# Designing a nanobody against a GNAT family acetyltransferase

A tryptophan is the landmark of this site on a GNAT family acetyltransferase from Alphaproteobacteria. It sits on a helix alongside small alanines, an asparagine and a lysine, with hydrophobic strand residues nearby.

Target: MGVSIRAATVADREATVALWEAAGLTRPWNDPRGDFDLALATPTSTILLAEIAAALEGSVMVGFDGHRGWVYYLATAPGCRGQGIGHALMTAAENWLKALGSPKIQLMVRGDNASARGFYNSLGYELQDVVTMGKRF

Starting nanobody: QVQLVESGGGLVQAGGSLRLSCAASRSSSSFDLWGWYRQAPGKQRELVADILRNGTTDYADSVKGRFTIARDNAKNTAYLQMNSLKPEDTAVYYCNAFRLGPLVLDLWGQGTQVTVSS

Backbone model:
């Protein structure tokens, strides 16, 4: 199937945020438009969009922090069985990071999200024996 | 706009060799990363090999020592030399060319069939 990948521009903000909301990736206390804008403004990050017939069907935020590559906000529209939009987005994110010189790609999955863990495992990602710790500013 | 065209596929006996080529249809693009992927019936598309602009390569474990990826930046072309072919290598092979930048390019060829008979 003809999935095409491109980088988002500011014109894509509303459609991308709508996709994130439909995928259940946003919360009332977060600022997804701010997240979108910051990702585009940061030189070592971007948002990649997946389109089929010019329709936005998925997105992934990818960034390199100088040590590791990271992905966030992987979203796919429902309805594309077997098309692997998530697979296409992750392949492009991996290539984006490889081209920047990142030696590794990482992500965080909620502990109770077995479906997401299964998806990433099917792509060769392995669960790492660490936890994350955070502090909100 | 820019298209990738694969060639070199076909039917070959086990133990044989094939050389795949992938050329970009317009010479104005340069790419940071070339890759070859393959997809067997009923399986997900998988990376076979890729090569960065600086010549750094990566290979799937199943093909290490048998396949070699190369790129010719002047011809905007990537190659996959496949030696010691096995029936398990039977798949449609796709080339991918990727360019960084504010205008990311992520181009895929239409695929070329490789069939390895026993």
């Amino acid at each position: 199937m003809g999935v095409s990948i491109r980088a988002a521009t500011v014109a894509d903000r509303e459609a991308t945020v709508a996709l994130w909301e439909a995928a259940g990736l946003t919360r009332p206390w977060n600022d997804p438009r701010g997240d979108f804008d910051l990702a585009l403004a940061t030189p070592t990050s971007t948002i990649l969009l997946a389109e089929i017939a010019a329709a936005l069907e998925g997105s992934v935020m990818v960034g390199f922090d100088g040590h590791r590559g990271w992905v966030y906000y992987l979203a796919t529209a429902p309805g594309c069985r077997g098309q692997g939009i998530g697979h296409a987005l992750m392949t492009a994110a991996e290539n984006w990071l490889k081209a920047l010189g990142s030696p590794k790609i990482q992500l965080m999955v909620r502990g109770d999200n077995a479906s997401a863990r299964g998806f990433y495992n099917s792509l060769g990602y392995e669960l790492q024996d660490v936890v994350t710790m955070g502090k909100r500013f | 706009q820019v298209q990738l065209v694969e060639s070199g596929g076909g039917l070959v006996q086990a133990g044989g060799s094939l050389r795949l080529s992938c050329a970009a249809s317009r010479s104005s693009s340069s790419f940071d990363l070339w890759g070859w992927y393959r997809q067997a019936p009923g399986k997900q598309r998988e990376l076979v090999a890729d090569i960065l602009r600086n010549g750094t390569t990566d290979y799937a474990d199943s093909v290490k020592g048998r396949f070699t990826i190369a790129r010719d930046n002047a011809k905007n072309t990537a190659y996959l030399q496949m030696n010691s072919l096995k029936p398990e290598d039977t798949a449609v092979y796709y080339c991918n060319a990727f360019r960084l930048g504010p205008l990311v390019l992520d181009l895929w060829g239409q695929g070329t069939q490789v069939t390895v008979s026993s």

Every structure here is modelled, and every effect on binding comes from a computed interface score rather than an experiment. Numbering is sequential along each chain, not by antibody convention. Each candidate is built on the best design so far, the current lead, and compared with it.

## Phenylalanine 98 to leucine

The nanobody's Phe98, in CDR3, rests against the target's Ala92, Asn95 and Trp96. With leucine there, predicted affinity falls sharply, and no reliable pose emerges. Leucine is still hydrophobic, but probably cannot cover the helix as a broad, flat ring does.

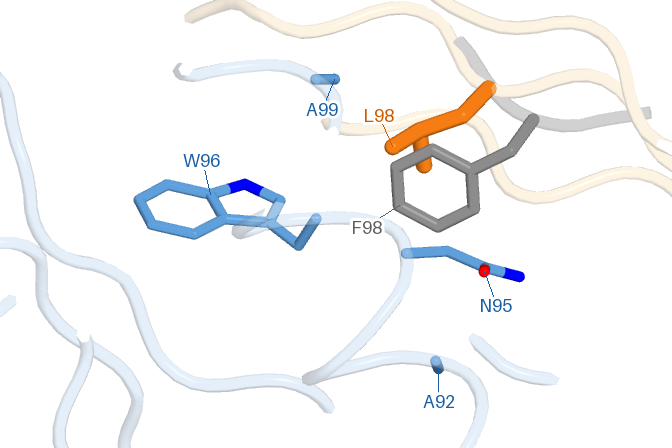
Phenylalanine 98 (old, gray) to leucine (new, orange), with the target's Ala92, Asn95, Trp96 and Ala99 in blue. The close-ups each come from a single predicted structure, whose polar contacts are dashed; only those that persist from model to model count as bonds in the text.

## Leucine 33 to phenylalanine and leucine 100 to isoleucine

Leu33 in CDR1 touches the target's Asn95 and Lys98, while the nanobody's Leu100 in CDR3 meets the target's Trp96, Ala99 and Leu100. The pair is far inferior by the score. Both new residues keep the same partners, so the contacts do not explain the loss, and neither replacement can be singled out.

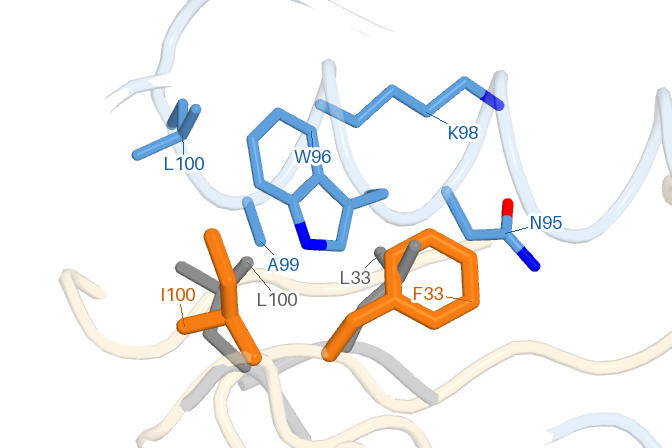
Leucine 33 to phenylalanine and leucine 100 to isoleucine, beside target residues 95, 96 and 98 to 100.

## Phenylalanine 98 to glutamine and aspartate 106 to asparagine

This candidate alters the ring beside the target's Trp96, together with CDR3's Asp106, which lies against the target's strand residue Ile5. It is expected to hurt binding greatly, and its placement is uncertain. Losing the ring is a plausible cause, though Asn106 may contribute.

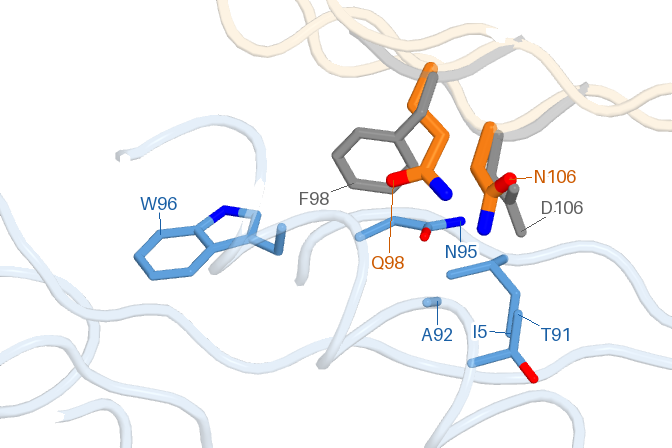
Phenylalanine 98 to glutamine and aspartate 106 to asparagine, laid onto the earlier pose near target Ile5, Ala92 and Trp96.

## Aspartate 50 to glutamine

Asp50 in CDR2 forms a salt bridge with the target's Lys98. Glutamine leaves the score about level, and the current lead stays. Gln50 packs against Lys98 and hydrogen-bonds to it and to target Asn95. The nanobody's Tyr37 also gains a hydrogen bond to Asn95, while its Leu33 loses touch with Lys98. The new polar contacts may offset the missing charge pair.

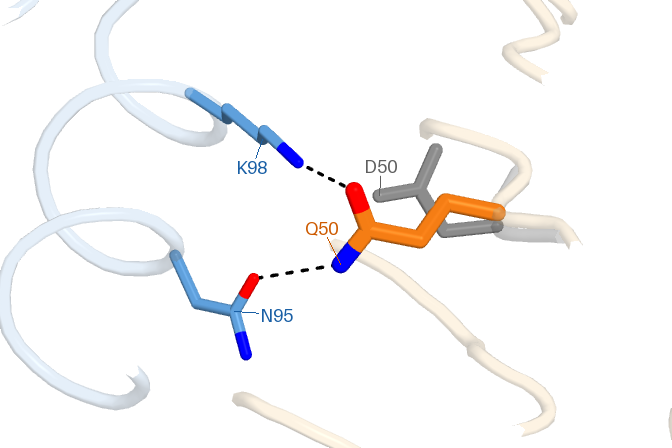
Aspartate 50 to glutamine, with target Asn95 and Lys98.

## Aspartate 50 to tyrosine and aspartate 106 to valine

Two nanobody carboxylates go at once, one paired with the target's Lys98 and one touching its Ile5. Predicted affinity drops steeply, with no dependable pose. Tyrosine's bulk or either lost charge could be responsible.

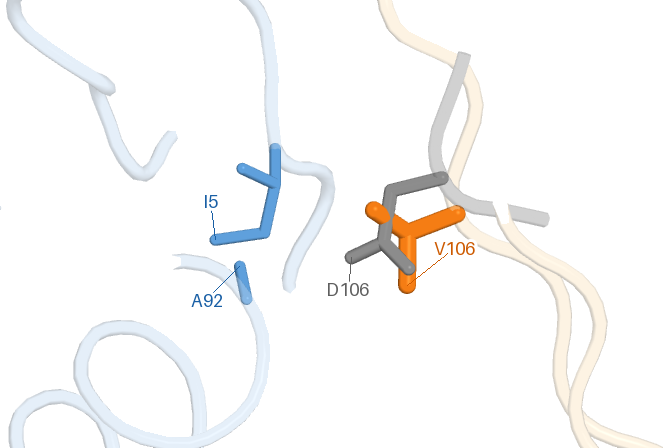
Aspartate 106 to valine, with target Ile5 and Ala92.

## Phenylalanine 98 to asparagine

Here the nanobody's ring over target Ala92, Asn95 and Trp96 becomes a short amide. The candidate is much inferior by the score and cannot be placed with confidence. As with leucine, the likely problem is the loss of a large aromatic surface.

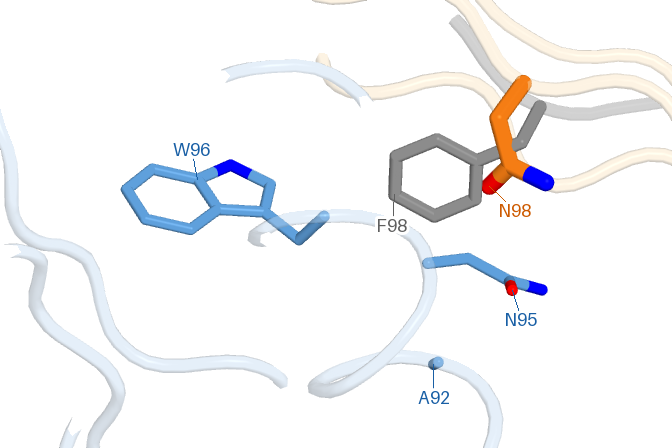
Phenylalanine 98 to asparagine, with target Ala92, Asn95 and Trp96.

## Aspartate 106 to glutamate

The nanobody's Asp106, against target Ile5, grows by one methylene and keeps its charge. This replacement is expected to hurt. Glu106 only grazes the target's Ile5, Thr91, Ala92 and Asn95, and the nanobody's Phe98 loses contact with Ala92. The longer chain may disturb the neighboring ring's fit.

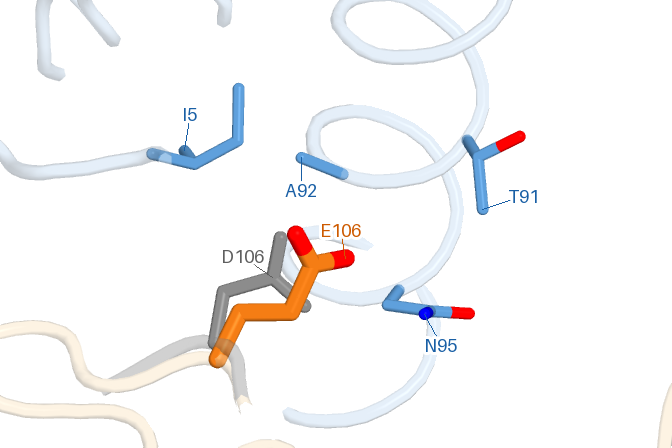
Aspartate 106 to glutamate, with target Ile5, Thr91, Ala92 and Asn95.

## Leucine 33 to valine

The nanobody's Leu33, touching target Asn95 and Lys98, is shortened by one carbon. Predicted affinity rises, and this candidate becomes the current lead. Val33 now meets the target's Ala99 instead. A compact hydrophobic group perhaps lets CDR1 settle more comfortably against the helix.

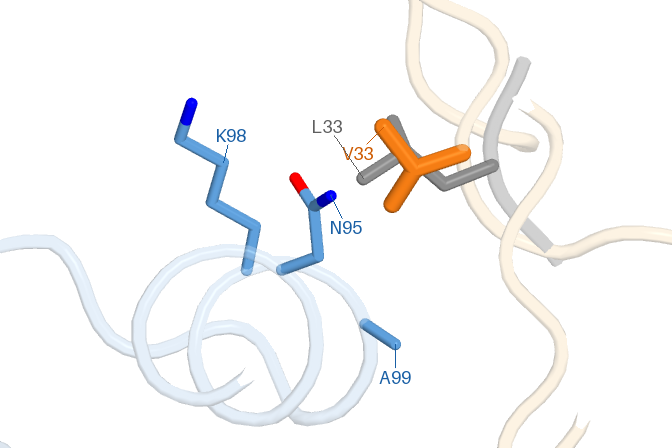
Leucine 33 to valine, with target Asn95, Lys98 and Ala99.

## Leucine 103 to proline

Leu103 in CDR3 has no persistent contact with the target. Proline is superior by the score and is carried forward with Val33. It makes no lasting contact either, but the adjacent Val104 regains packing against the target's Leu48, seen in the starting design. Proline restricts the backbone, so it may hold the loop in a useful shape.

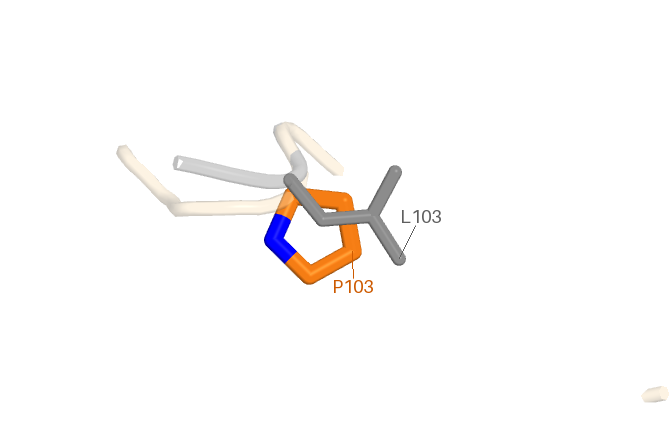
Leucine 103 to proline, with no target residue close enough to draw.

## Valine 33 to leucine and proline 102 to arginine

In the current lead's model, Val33 touches target Asn95, while CDR3's Pro102 has no stable partner. Replacing both lowers predicted affinity by a large margin. Leu33 returns to the target's Asn95 and Lys98, Arg102 finds no steady contact, and the nanobody's Val104 loses target Leu48. Undoing the valine probably costs something, and removing a proline may also loosen the loop.

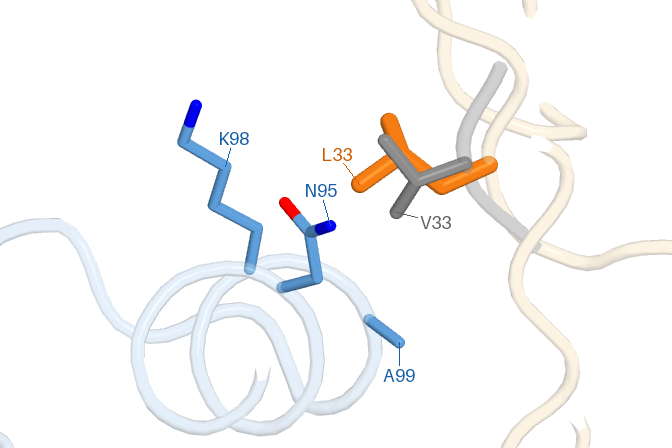
Valine 33 to leucine, with target Asn95, Lys98 and Ala99.

## Aspartate 50 to isoleucine

The nanobody's salt-bridge partner for target Lys98 becomes a branched hydrocarbon. The result is inferior by the score. Ile50 packs against the lysine but offers its ammonium group neither a charge nor a hydrogen bond. Since glutamine is tolerated, polarity seems to matter more than charge here.

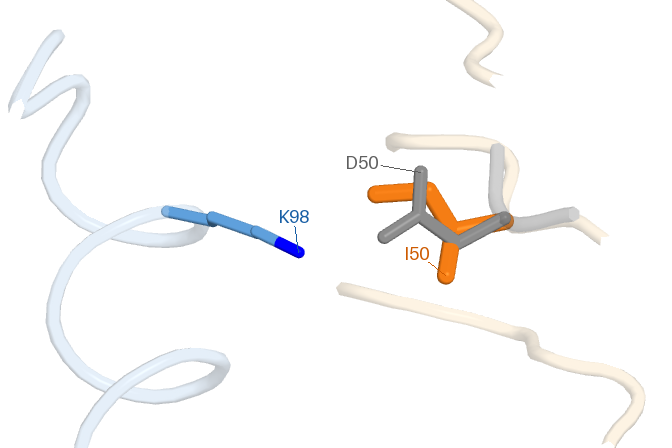
Aspartate 50 to isoleucine, with target Lys98.

## Phenylalanine 98 to glutamine and aspartate 106 to glycine

The nanobody gives up its ring against the target helix and its side chain against target Ile5. The combination is expected to hurt severely, and no convincing pose is found. That fits the other replacements of Phe98, although glycine's flexibility could add to the loss.

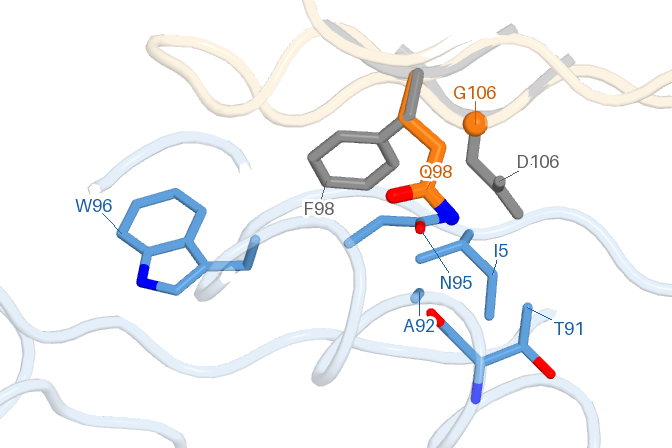
Phenylalanine 98 to glutamine and aspartate 106 to glycine, laid onto the earlier pose near target Ile5, Ala92 and Trp96.

## Leucine 52 to tyrosine

In the current lead, CDR2's Leu52 lies against the target's Lys98. With tyrosine, predicted affinity falls. Tyr52 touches the same lysine, so the contacts offer no explanation, though a rigid ring may fit less easily than an aliphatic chain.

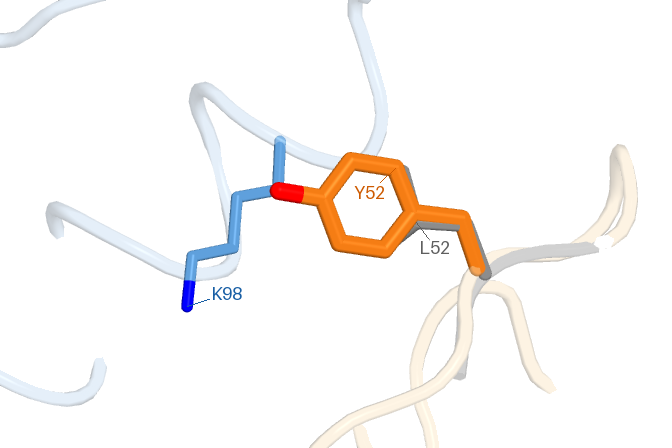
Leucine 52 to tyrosine, with target Lys98.

## Leucine 52 to arginine and leucine 100 to alanine

Two nanobody leucines change: Leu52 beside target Lys98, and Leu100 against target Trp96, Ala99 and Leu100. The candidate is superior by the score and becomes the current lead. Arg52 packs against Lys98 despite their like charges, and Ala100 keeps only Trp96. The nanobody's Val33 and Asp50 both gain packing against Lys98. The smaller alanine may permit a closer approach, and Asp50 may temper the repulsion, but neither replacement is tested alone.

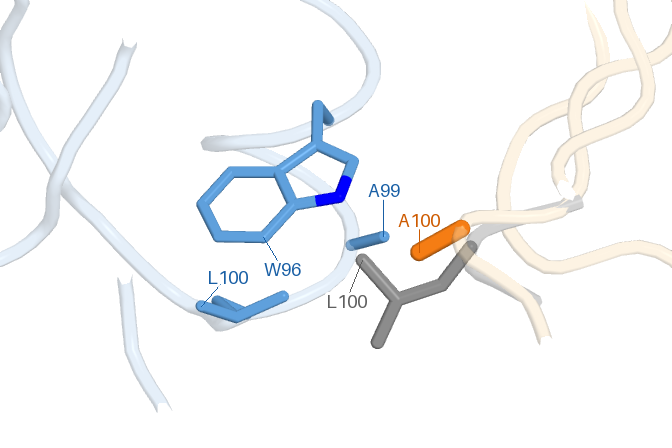
Leucine 100 to alanine, with target Trp96, Ala99 and Leu100.

## Aspartate 106 to glutamine

The nanobody's Asp106, still against target Ile5, becomes a longer, neutral amide. This is expected to hurt, and the current lead stands. Gln106 leaves Ile5, touching the target's Ala92 and hydrogen-bonding to its Asn95. Glutamate also fares poorly, which suggests that extra length is unwelcome whatever the charge.

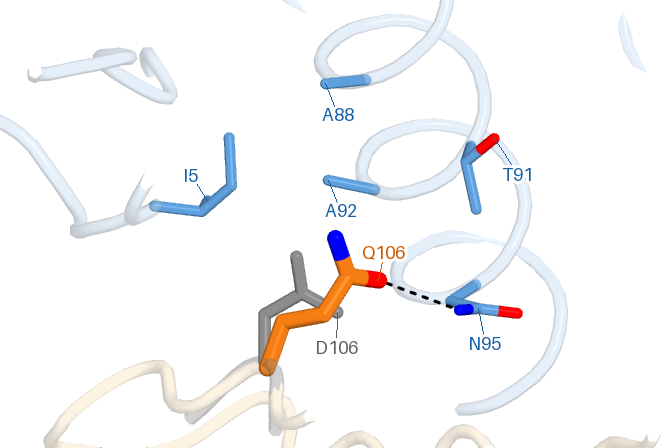
Aspartate 106 to glutamine, with target Ile5, Ala88, Thr91, Ala92 and Asn95.

## The resulting design

The best design overall carries leucine 33 to valine, leucine 52 to arginine, leucine 100 to alanine and leucine 103 to proline. It is far superior to the start by the score, and its interface is modelled with confidence.

Final nanobody: QVQLVESGGGLVQAGGSLRLSCAASRSSSSFDVWGWYRQAPGKQRELVADIRRNGTTDYADSVKGRFTIARDNAKNTAYLQMNSLKPEDTAVYYCNAFRAGPPVLDLWGQGTQVTVSS

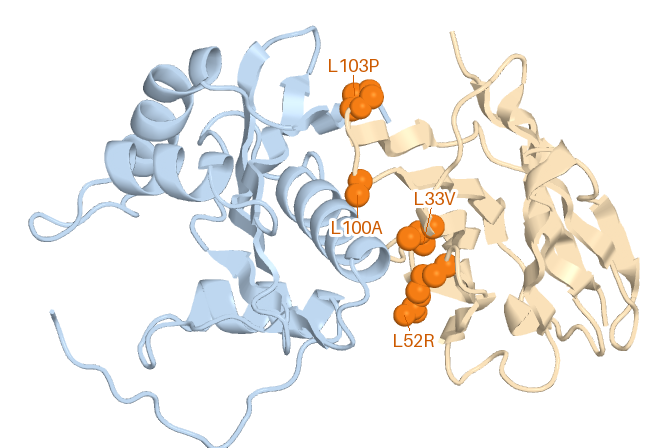
The final complex, with the target pale blue, the nanobody pale orange and the changed side chains as orange spheres.

## What this target wants from a binder

The predictions favor an aromatic ring at nanobody position 98, covering the target's Ala92, Asn95 and Trp96. At position 50 they favor a polar partner for target Lys98, either aspartate or glutamine. Position 33 does best with compact valine, and position 106 with short aspartate beside target Ile5. Arg52 and Ala100 are supported only as a pair.

Other contacts persist without being tested directly. The nanobody's Asn96 hydrogen-bonds to target Asn95, its Tyr37 rests on target Thr91, and its Val104 meets target Ala7 and Leu48. Prolines at 102 and 103 may help position that valine.

The predictions argue against removing the ring at 98, lengthening the side chain at 106, or placing isoleucine at 50 or tyrosine at 52. Fit appears to matter more than added bulk, and even a residue with no steady target contact can change predicted binding.